User: The target is UPF0102 protein CO127_02330 from Ignavibacteria.

Target sequence: MDESTRMIGDEGENAAVDFLQKNGFEIIERNYRYGKIGEIDIVAKDLSDGYTVFIEVKSRKTTYYGLPEEAITKNKQRQMRRMGTLYLYDKCLDEILCRFDVITVLNEDKDNPVINHYKNVIQLY

Starting minibinder: MKDEVELVINGMKGPKGNGRPYRMRLNKPLSELSKEELEELIEMLEEFPPNAQVLLVPKGGSEKDIKFYDVEEMIDILRKLLNQ

Here is the predicted structure of the unmutated complex.
Amino acid sequence: MDESTRMIGDEGENAAVDFLQKNGFEIIERNYRYGKIGEIDIVAKDLSDGYTVFIEVKSRKTTYYGLPEEAITKNKQRQMRRMGTLYLYDKCLDEILCRFDVITVLNEDKDNPVINHYKNVIQLY
Amino acid sequence: MKDEVELVINGMKGPKGNGRPYRMRLNKPLSELSKEELEELIEMLEEFPPNAQVLLVPKGGSEKDIKFYDVEEMIDILRKLLNQ
């Protein structure tokens, strides 16, 4: 990630955290990493139903036509499932319910970020 | 050396779903399981969604030794072992 992309991502992640905290989520961990396998941007607890939520944050540079397709590509879904499973293993967590969400952040105006929260983007059959 | 098989089922609620992680620890490689053990493991895995994740974690191994499977992939592997 180059410097400009990293800076945009950090600002977007902060906006997502602020949004989550104001909307009934408790932040458990940010920027979880497991070696070179991968990372999870935000792990949070949805206080309304007790779910542990693995959240991918996507920062956007400009207004764009909705991007749920990019948020839920099959490859990305597979990576999210892998990282969620690895997190539960690594933290020795049992008896918890979890889901995967995506937050997109348009941070054209730092004082007024545009945030969209897409819940439960991975369906298990 | 032991293998650890971890199953994670995400987001399901209701009478037939439970969405909770399940851990199972084996004390031998999958290829050394008896036919009865293979059948029991397959039956258990069939209770989960086919795209739930299975982690195979060797005891004493490193991150490079962790293997990821969907439940349906793990069932296919076990059935091949069962039918040898």
């Amino acid at each position: 990630m180059d410097e400009s992309t990293r800076m945009i991502g950090d600002e977007g992640e902060n906006a997502a955290v602020d949004f989550l905290q104001k909307n009934g989520f408790e932040i458990i961990e940010r920027n979880y990493r497991y070696g070179k396998i991968g990372e999870i941007d935000i792990v949070a607890k949805d206080l309304s139903d007790g779910y542990t939520v693995f959240i991918e944050v996507k920062s956007r540079k400009t207004t764009y036509y909705g991007l749920p397709e990019e948020a839920i590509t099959k490859n990305k879904q597979r990576q999210m499932r892998r990282m969620g499973t690895l997190y539960l293993y690594d933290k020795c967590l049992d008896e918890i319910l979890c889901r995967f969400d995506v937050i997109t952040v348009l941070n054209e105006d730092k004082d007024n970020p545009v945030i969209n929260h897409y819940k439960n983007v991975i369906q298990l059959y | 050396m032991k293998d650890e098989v971890e199953l994670v089922i995400n987001g399901m609620k209701g009478p037939k779903g439970n969405g909770r992680p399940y851990r199972m620890r084996l004390n031998k490689p999958l290829s050394e399981l008896s036919k009865e053990e293979l059948e029991e493991l397959i039956e258990m895995l069939e209770e989960f969604p086919p795209n739930a994740q299975v982690l195979l974690v060797p005891k004493g191994g490193s991150e490079k030794d962790i293997k990821f499977y969907d439940v349906e992939e793990m069932i296919d592997i076990l059935r091949k072992l069962l039918n040898q």

All structures and binding effects here are inferred by computation, not observed.

Binder changes Pro21→Ser/Arg23→Phe: keep or toss?

Reply: Keep; predicted binding improves, making this mutant the parent for further changes. On strand 2, Ser21 retains proline's contact with target Leu88 and adds hydrogen bonds to the backbone of Glu95 and Ile96, plausibly helped by the amide hydrogen proline lacks. Phe23 trades arginine's salt bridge with target Asp94 for packing and a backbone hydrogen bond there, still touching Tyr89. Credit can't be divided here.

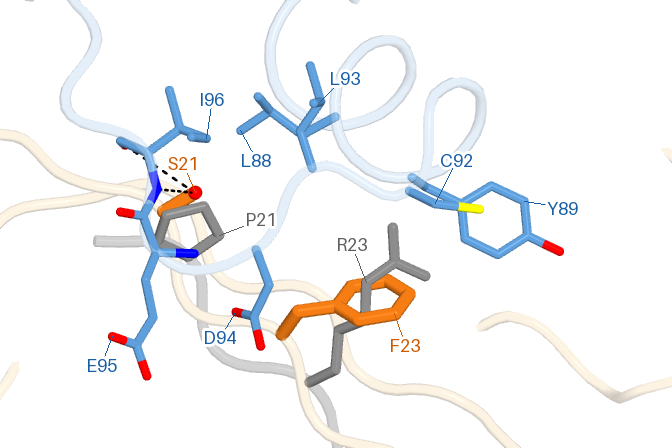
Pro21→Ser/Arg23→Phe near target Leu88, Tyr89 and Asp94 to Ile96, with old side chains gray, new ones orange and target residues blue. Here and below, any dashes link polar atoms that lie close in one sampled model; a bond that most other predictions lack is treated as absent in the text.

User: How does Glu73→Trp look for binding?

Reply: Unremarkable, with predicted binding about unchanged, so the parent stays. Glu73, on helix 2, only grazes target Arg78, and tryptophan finds no lasting partner.

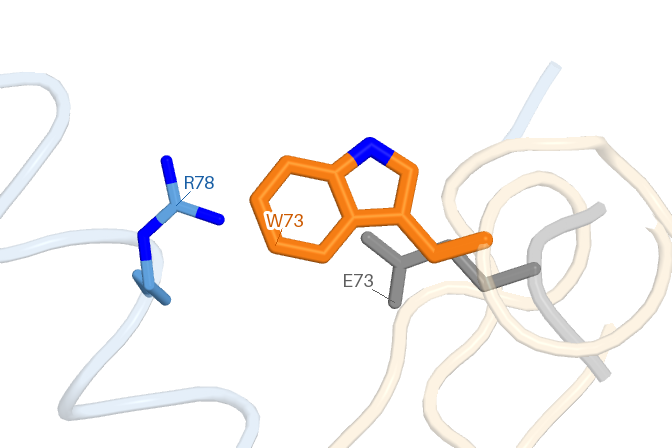
Glu73→Trp beside target Arg78.

User: Would Phe23→Asn/Val57→Tyr make a stronger or weaker binder?

Reply: Weaker, by prediction. Small, polar Asn23 loses phenylalanine's hold on target Tyr89 and Asp94, while Tyr57, on strand 3, meets Tyr89 just as valine does. Losing the ring at 23 is a plausible cause, though not isolated.

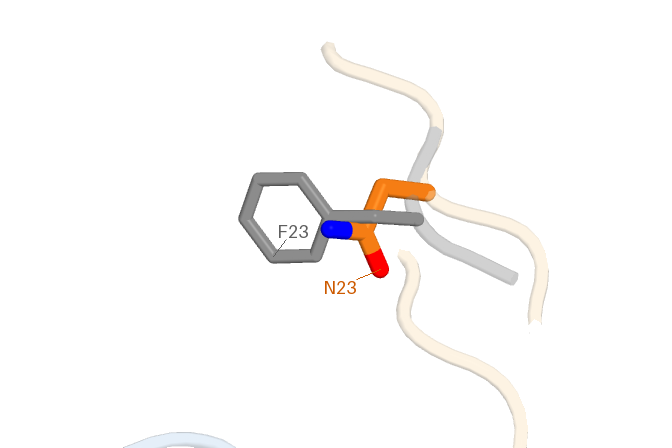
Phe23→Asn, with the old binder laid onto the new pose.

User: If Asn10→Arg/Ser21→Thr were the only differences from the parent, would binding remain the same?

Reply: No, it is predicted to fall sharply, with no reliable placement on the target. In the parent, strand 1's Asn10 hydrogen-bonds to target Thr85, and Ser21 to the backbone of Glu95 and Ile96. Either arginine's length or threonine's branch might crowd these sites.

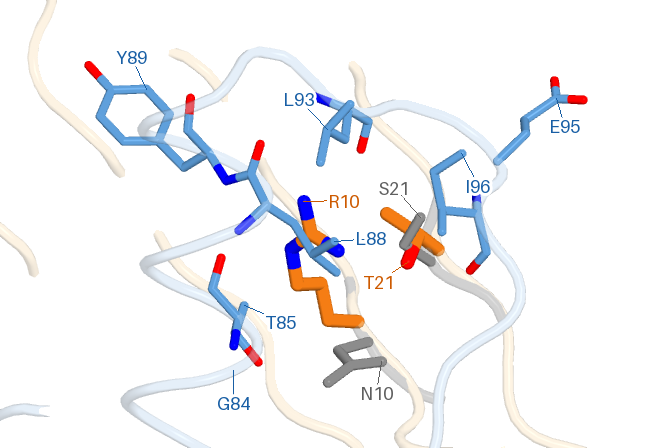
Asn10→Arg/Ser21→Thr laid onto the parent's pose, near target Thr85, Leu88, Glu95 and Ile96.

User: Keep or toss Leu55→Thr/Phe68→Met?

Reply: Toss; predicted binding is far worse, and no convincing complex forms. Leu55, on strand 3, normally rests on target Thr85 and Leu86, and Phe68, on strand 4, on Ile37 and Arg82. Smaller, polar threonine and flexible methionine may cover this patch poorly.

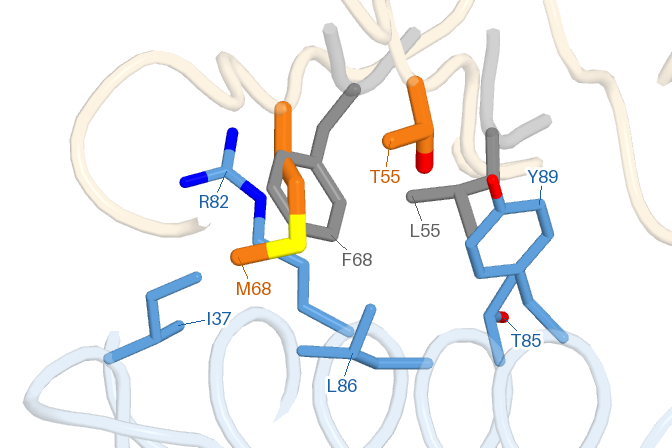
Leu55→Thr/Phe68→Met near target Ile37, Arg82, Thr85 and Leu86.

User: What is the outlook for Gly19→Phe/Glu63→Pro/Phe68→Trp?

Reply: Very poor; modelled binding deteriorates greatly, leaving the binder's position uncertain. The parent's loop residues Gly19 and Glu63 hydrogen-bond to the backbone of target Cys98 and Lys36, respectively. Proline removes the carboxylate and stiffens its loop, while bigger rings at 19 or 68 might clash. Any could be responsible.

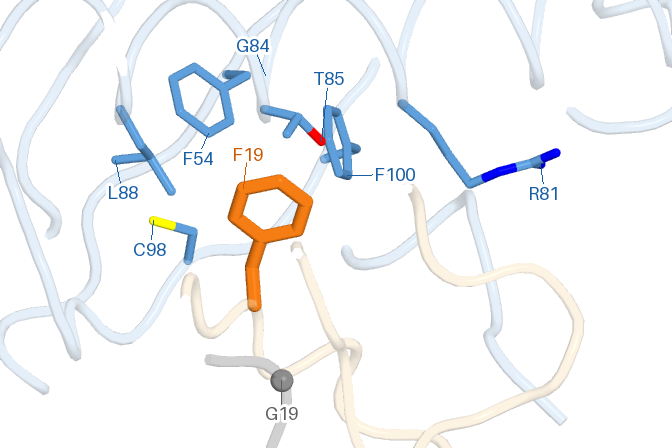
Gly19→Phe near target Leu88, Cys98 and Phe100.

User: With Met12→Tyr, would you call the binder stronger or weaker?

Reply: Stronger, as computed, and this becomes the parent. Both side chains at this loop position merely brush target Leu124, so the contacts don't explain the gain.

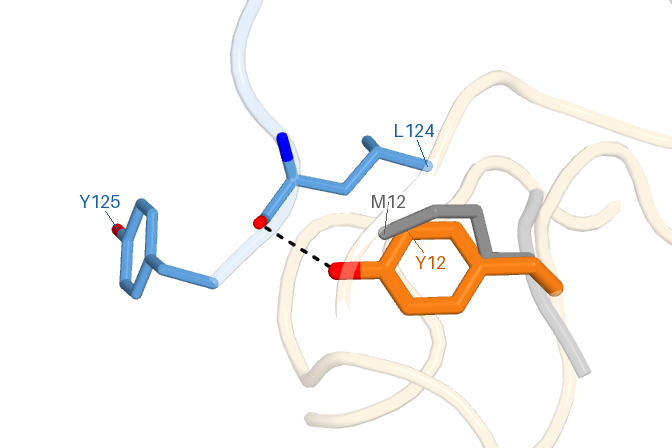
Met12→Tyr beside target Leu124 and Tyr125.

User: Would Pro49→Ser alone leave binding the same?

Reply: No, it is expected to decrease. Proline lies against target Leu124 and Tyr125. Serine keeps the Tyr125 contact and hydrogen-bonds to Leu124's backbone, but binder Asn51 loses its bonds to the backbone of target Gln123 and Tyr125. Proline's rigidity probably holds this loop in shape.

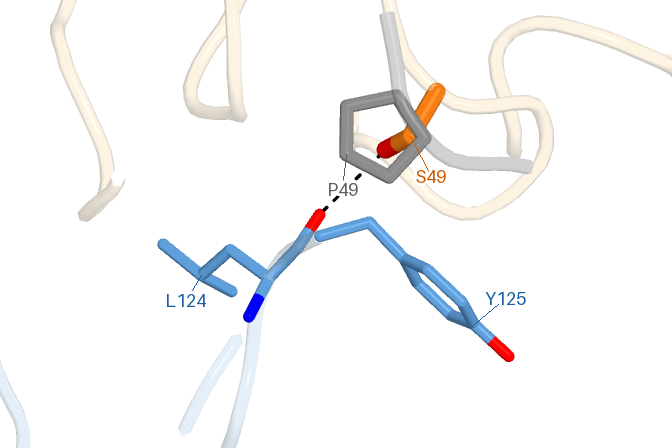
Pro49→Ser beside target Leu124 and Tyr125.

User: Lys16→Glu/Arg20→Ala/Phe68→Trp: keep or toss?

Reply: Toss; predicted binding drops steeply, with no dependable binding arrangement. The loop's Lys16 hardly reaches target Leu124, but strand 2's Arg20 lies along Glu95 and Leu97, a span alanine is unlikely to cover. Trp68 again accompanies a large loss, hinting at crowding by target Ile37 and Arg82, though it is never tested alone.

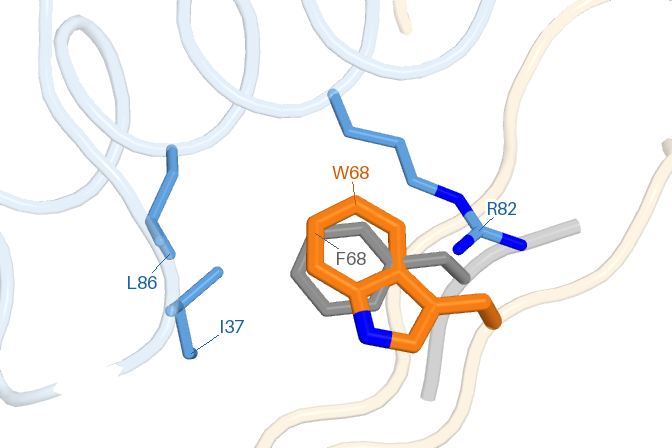
Phe68→Trp near target Ile37, Arg82 and Leu86.

User: How does Gln53→Trp look?

Reply: Poor; computed binding is much worse, and the binder has no clear position. Glutamine on strand 3 fits against Arg81, Arg82 and Thr85 of a target helix, where a rigid double ring probably lacks room.

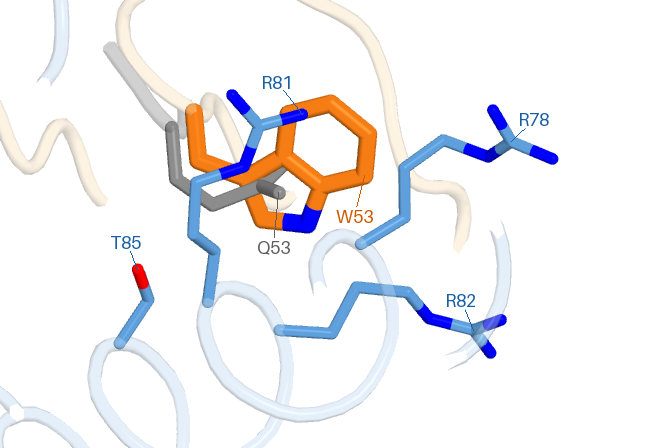
Gln53→Trp near target Arg81, Arg82 and Thr85.

User: Is the Arg20→Leu/Val57→Trp mutant stronger or weaker?

Reply: Much weaker, the prediction says. Leu20 keeps target Leu97 but loses Glu95, along with the positive charge that complements it. Trp57 adds target Tyr34 to valine's Tyr89 contact, while binder Ile66 loses Tyr34, perhaps displaced. Either change could be costly.

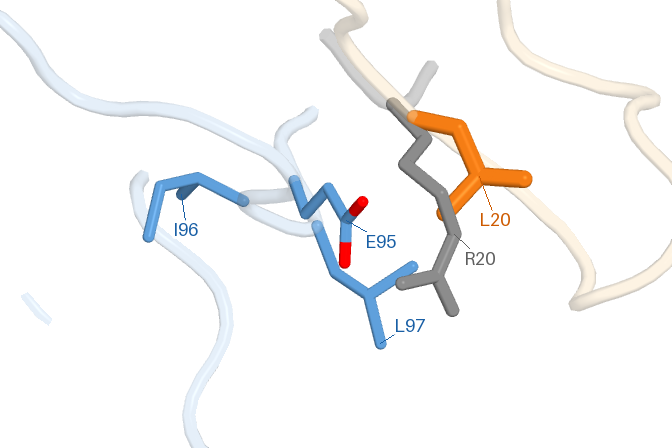
Arg20→Leu near target Glu95, Ile96 and Leu97.

User: With only Gly19→Met, would binding hold steady?

Reply: No, it is predicted to increase, giving a new parent. Methionine preserves glycine's backbone hydrogen bond with target Cys98 and adds packing against Cys98, Phe100 and Leu124. Its flexible, nonpolar chain seems to fill a hydrophobic hollow, outweighing binder Asn10's lost hydrogen bond to target Thr85.

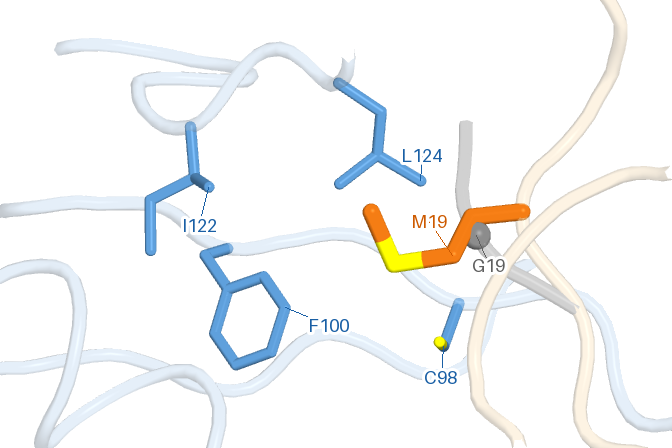
Gly19→Met among target Cys98, Phe100, Ile122 and Leu124.

User: Keep or toss Ala52→Trp?

Reply: Toss; expected binding worsens greatly, and no trustworthy complex emerges. Alanine only skims target Leu124, but it sits in the loop that grips the target's C-terminus, which tryptophan's bulk may distort.

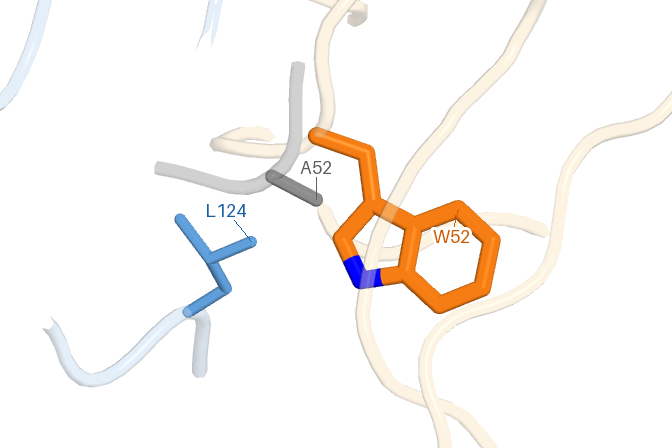
Ala52→Trp beside target Leu124.

User: How does Asn18→Arg/Gln53→Ala/Val57→Ala look for binding?

Reply: Promising: predicted binding improves, and this mutant becomes the parent. The loop's Arg18 keeps target Leu97 but gives up asparagine's hydrogen bond to Tyr51. Ala53 retains only target Arg81, and Ala57 still touches Tyr89. Smaller strand 3 side chains might let the binder settle closer, as its Glu63 gains a bond to target Ile37's backbone, but no change is isolated.

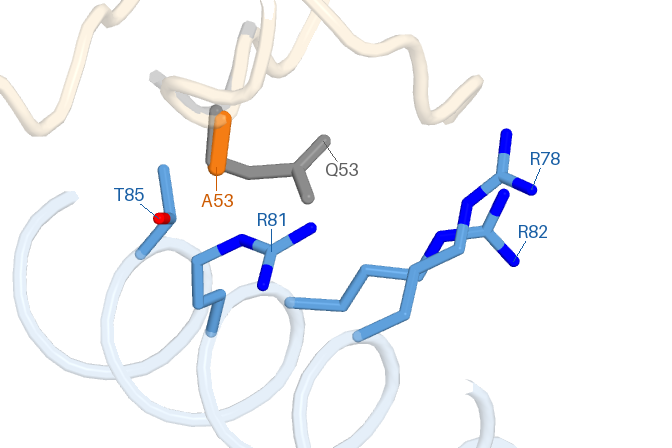
Gln53→Ala near target Arg81, Arg82 and Thr85.

User: Would Glu63→Asp give a stronger or weaker binder?

Reply: A far weaker one, as modelled. Glutamate touches target Tyr34, Gly35 and Ile37 and hydrogen-bonds to the backbone of Lys36 and Ile37. Aspartate keeps only the Tyr34 contact. With the same charge but one carbon fewer, it apparently cannot reach.

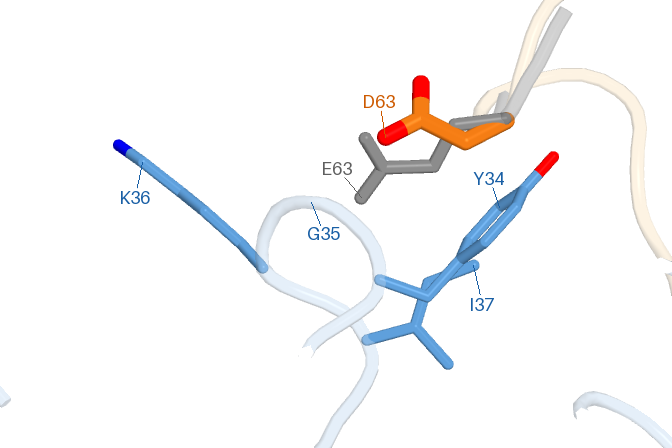
Glu63→Asp near target Tyr34, Gly35, Lys36 and Ile37.

User: If Phe23→Arg were the only difference, would binding remain the same?

Reply: No, it is predicted to decrease greatly. The parent's ring nestles among target Leu88, Tyr89, Cys92, Leu93 and Asp94. Arginine hydrogen-bonds to the backbone of Leu88 and Tyr89, but packs only against Cys92 and loses the backbone bond to Asp94. This pocket appears to prefer a nonpolar ring, consistent with the Asn23 mutant.

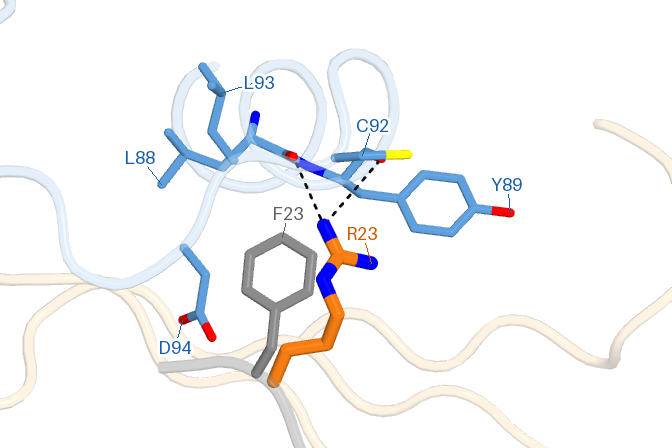
Phe23→Arg among target Leu88, Tyr89, Cys92, Leu93 and Asp94.

User: Asn10→Lys/Met19→Asn/Ala52→Ile: keep or toss?

Reply: Toss; computed binding is far worse. Lys10 adds target Leu88 to asparagine's Thr85 contact, and Ile52 presses closer to Leu124 than alanine does. Asn19, however, loses methionine's hydrophobic packing and the backbone bond to target Cys98. That seems the likeliest cause, though the others may contribute.

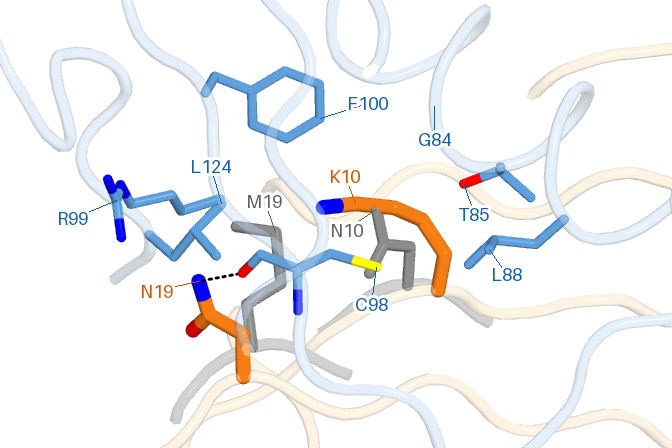
Asn10→Lys/Met19→Asn near target Thr85, Leu88, Cys98, Phe100 and Leu124.

User: What is the binding outlook for Asn51→Trp?

Reply: Poor; predicted binding deteriorates severely. This loop asparagine touches target Leu124 and hydrogen-bonds to Arg81 and the backbone of Tyr125. Tryptophan merely leans on Arg81, suggesting that the site needs a compact polar group.

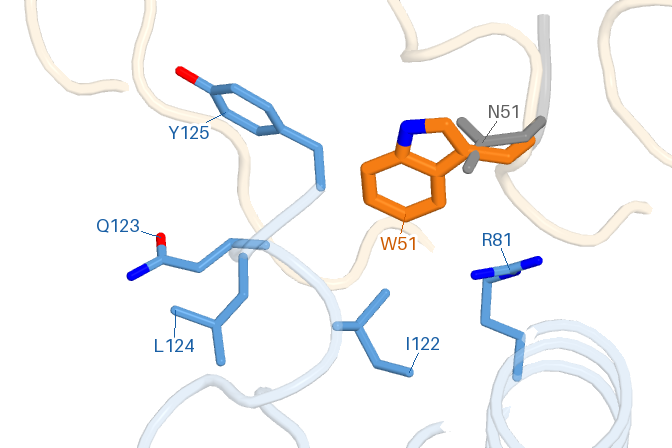
Asn51→Trp near target Arg81, Leu124 and Tyr125.

User: Would Ser21→Lys/Glu73→Leu bind more strongly or more weakly?

Reply: Much more weakly, by prediction. Lys21 keeps target Leu88 but loses serine's hydrogen bonds to the backbone of Leu93, Glu95 and Ile96, and binder Phe23 loses part of its hold. Leu73 forfeits the salt bridge this parent's glutamate makes with target Arg78. Since replacing Glu73 mattered little earlier, lysine is the likelier cause, although Glu73's contact was marginal then.

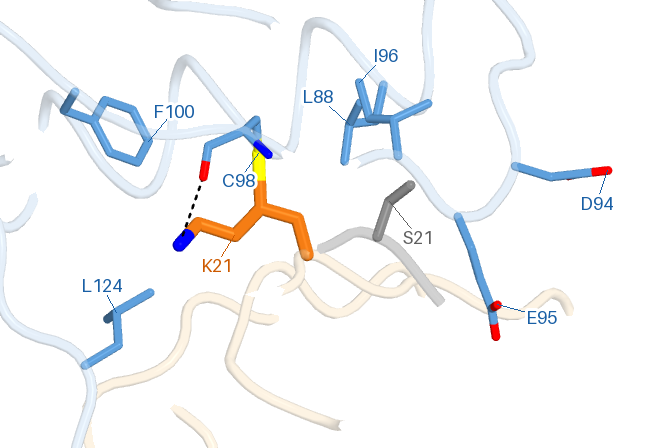
Ser21→Lys near target Leu88, Glu95 and Ile96.

User: Which design is best overall, and what does this target want?

Reply: The best carries Met12→Tyr/Asn18→Arg/Gly19→Met/Pro21→Ser/Arg23→Phe/Gln53→Ala/Val57→Ala. It is predicted to bind far better than the starting design, with a confidently modelled interface.

Final sequence: MKDEVELVINGYKGPKGRMRSYFMRLNKPLSELSKEELEELIEMLEEFPPNAAVLLAPKGGSEKDIKFYDVEEMIDILRKLLNQ

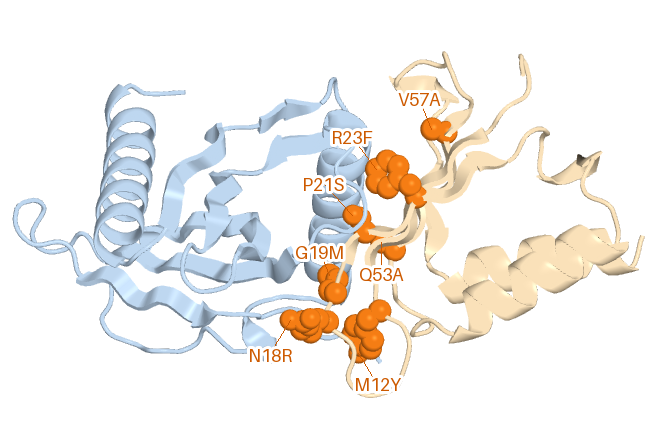
The final complex, with the target pale blue, the binder pale orange and side chains that differ from the start as orange spheres.

The predictions favor a binder that hydrogen-bonds along the target's backbone from Asp94 to Cys98, with flexible, nonpolar Met19 against target Phe100 and Leu124, small, polar Ser21 by Glu95 and Ile96, and aromatic Phe23 by Leu88 and Tyr89. They also favor rigid Pro49, compact Asn51 and Tyr12 at the target's C-terminus, and glutamate's full reach at binder position 63 toward target Lys36 and Ile37.

Less certainly, since these were changed in combination, they favor binder Arg20 along target Leu97, and hydrophobic Leu55 and Phe68 with small residues at 53 and 57 against the target helix spanning Arg81 to Tyr89. They disfavor tryptophan at binder positions 51 to 53, shortening Glu63, and replacing the nonpolar side chains at 19 or 23 with polar ones.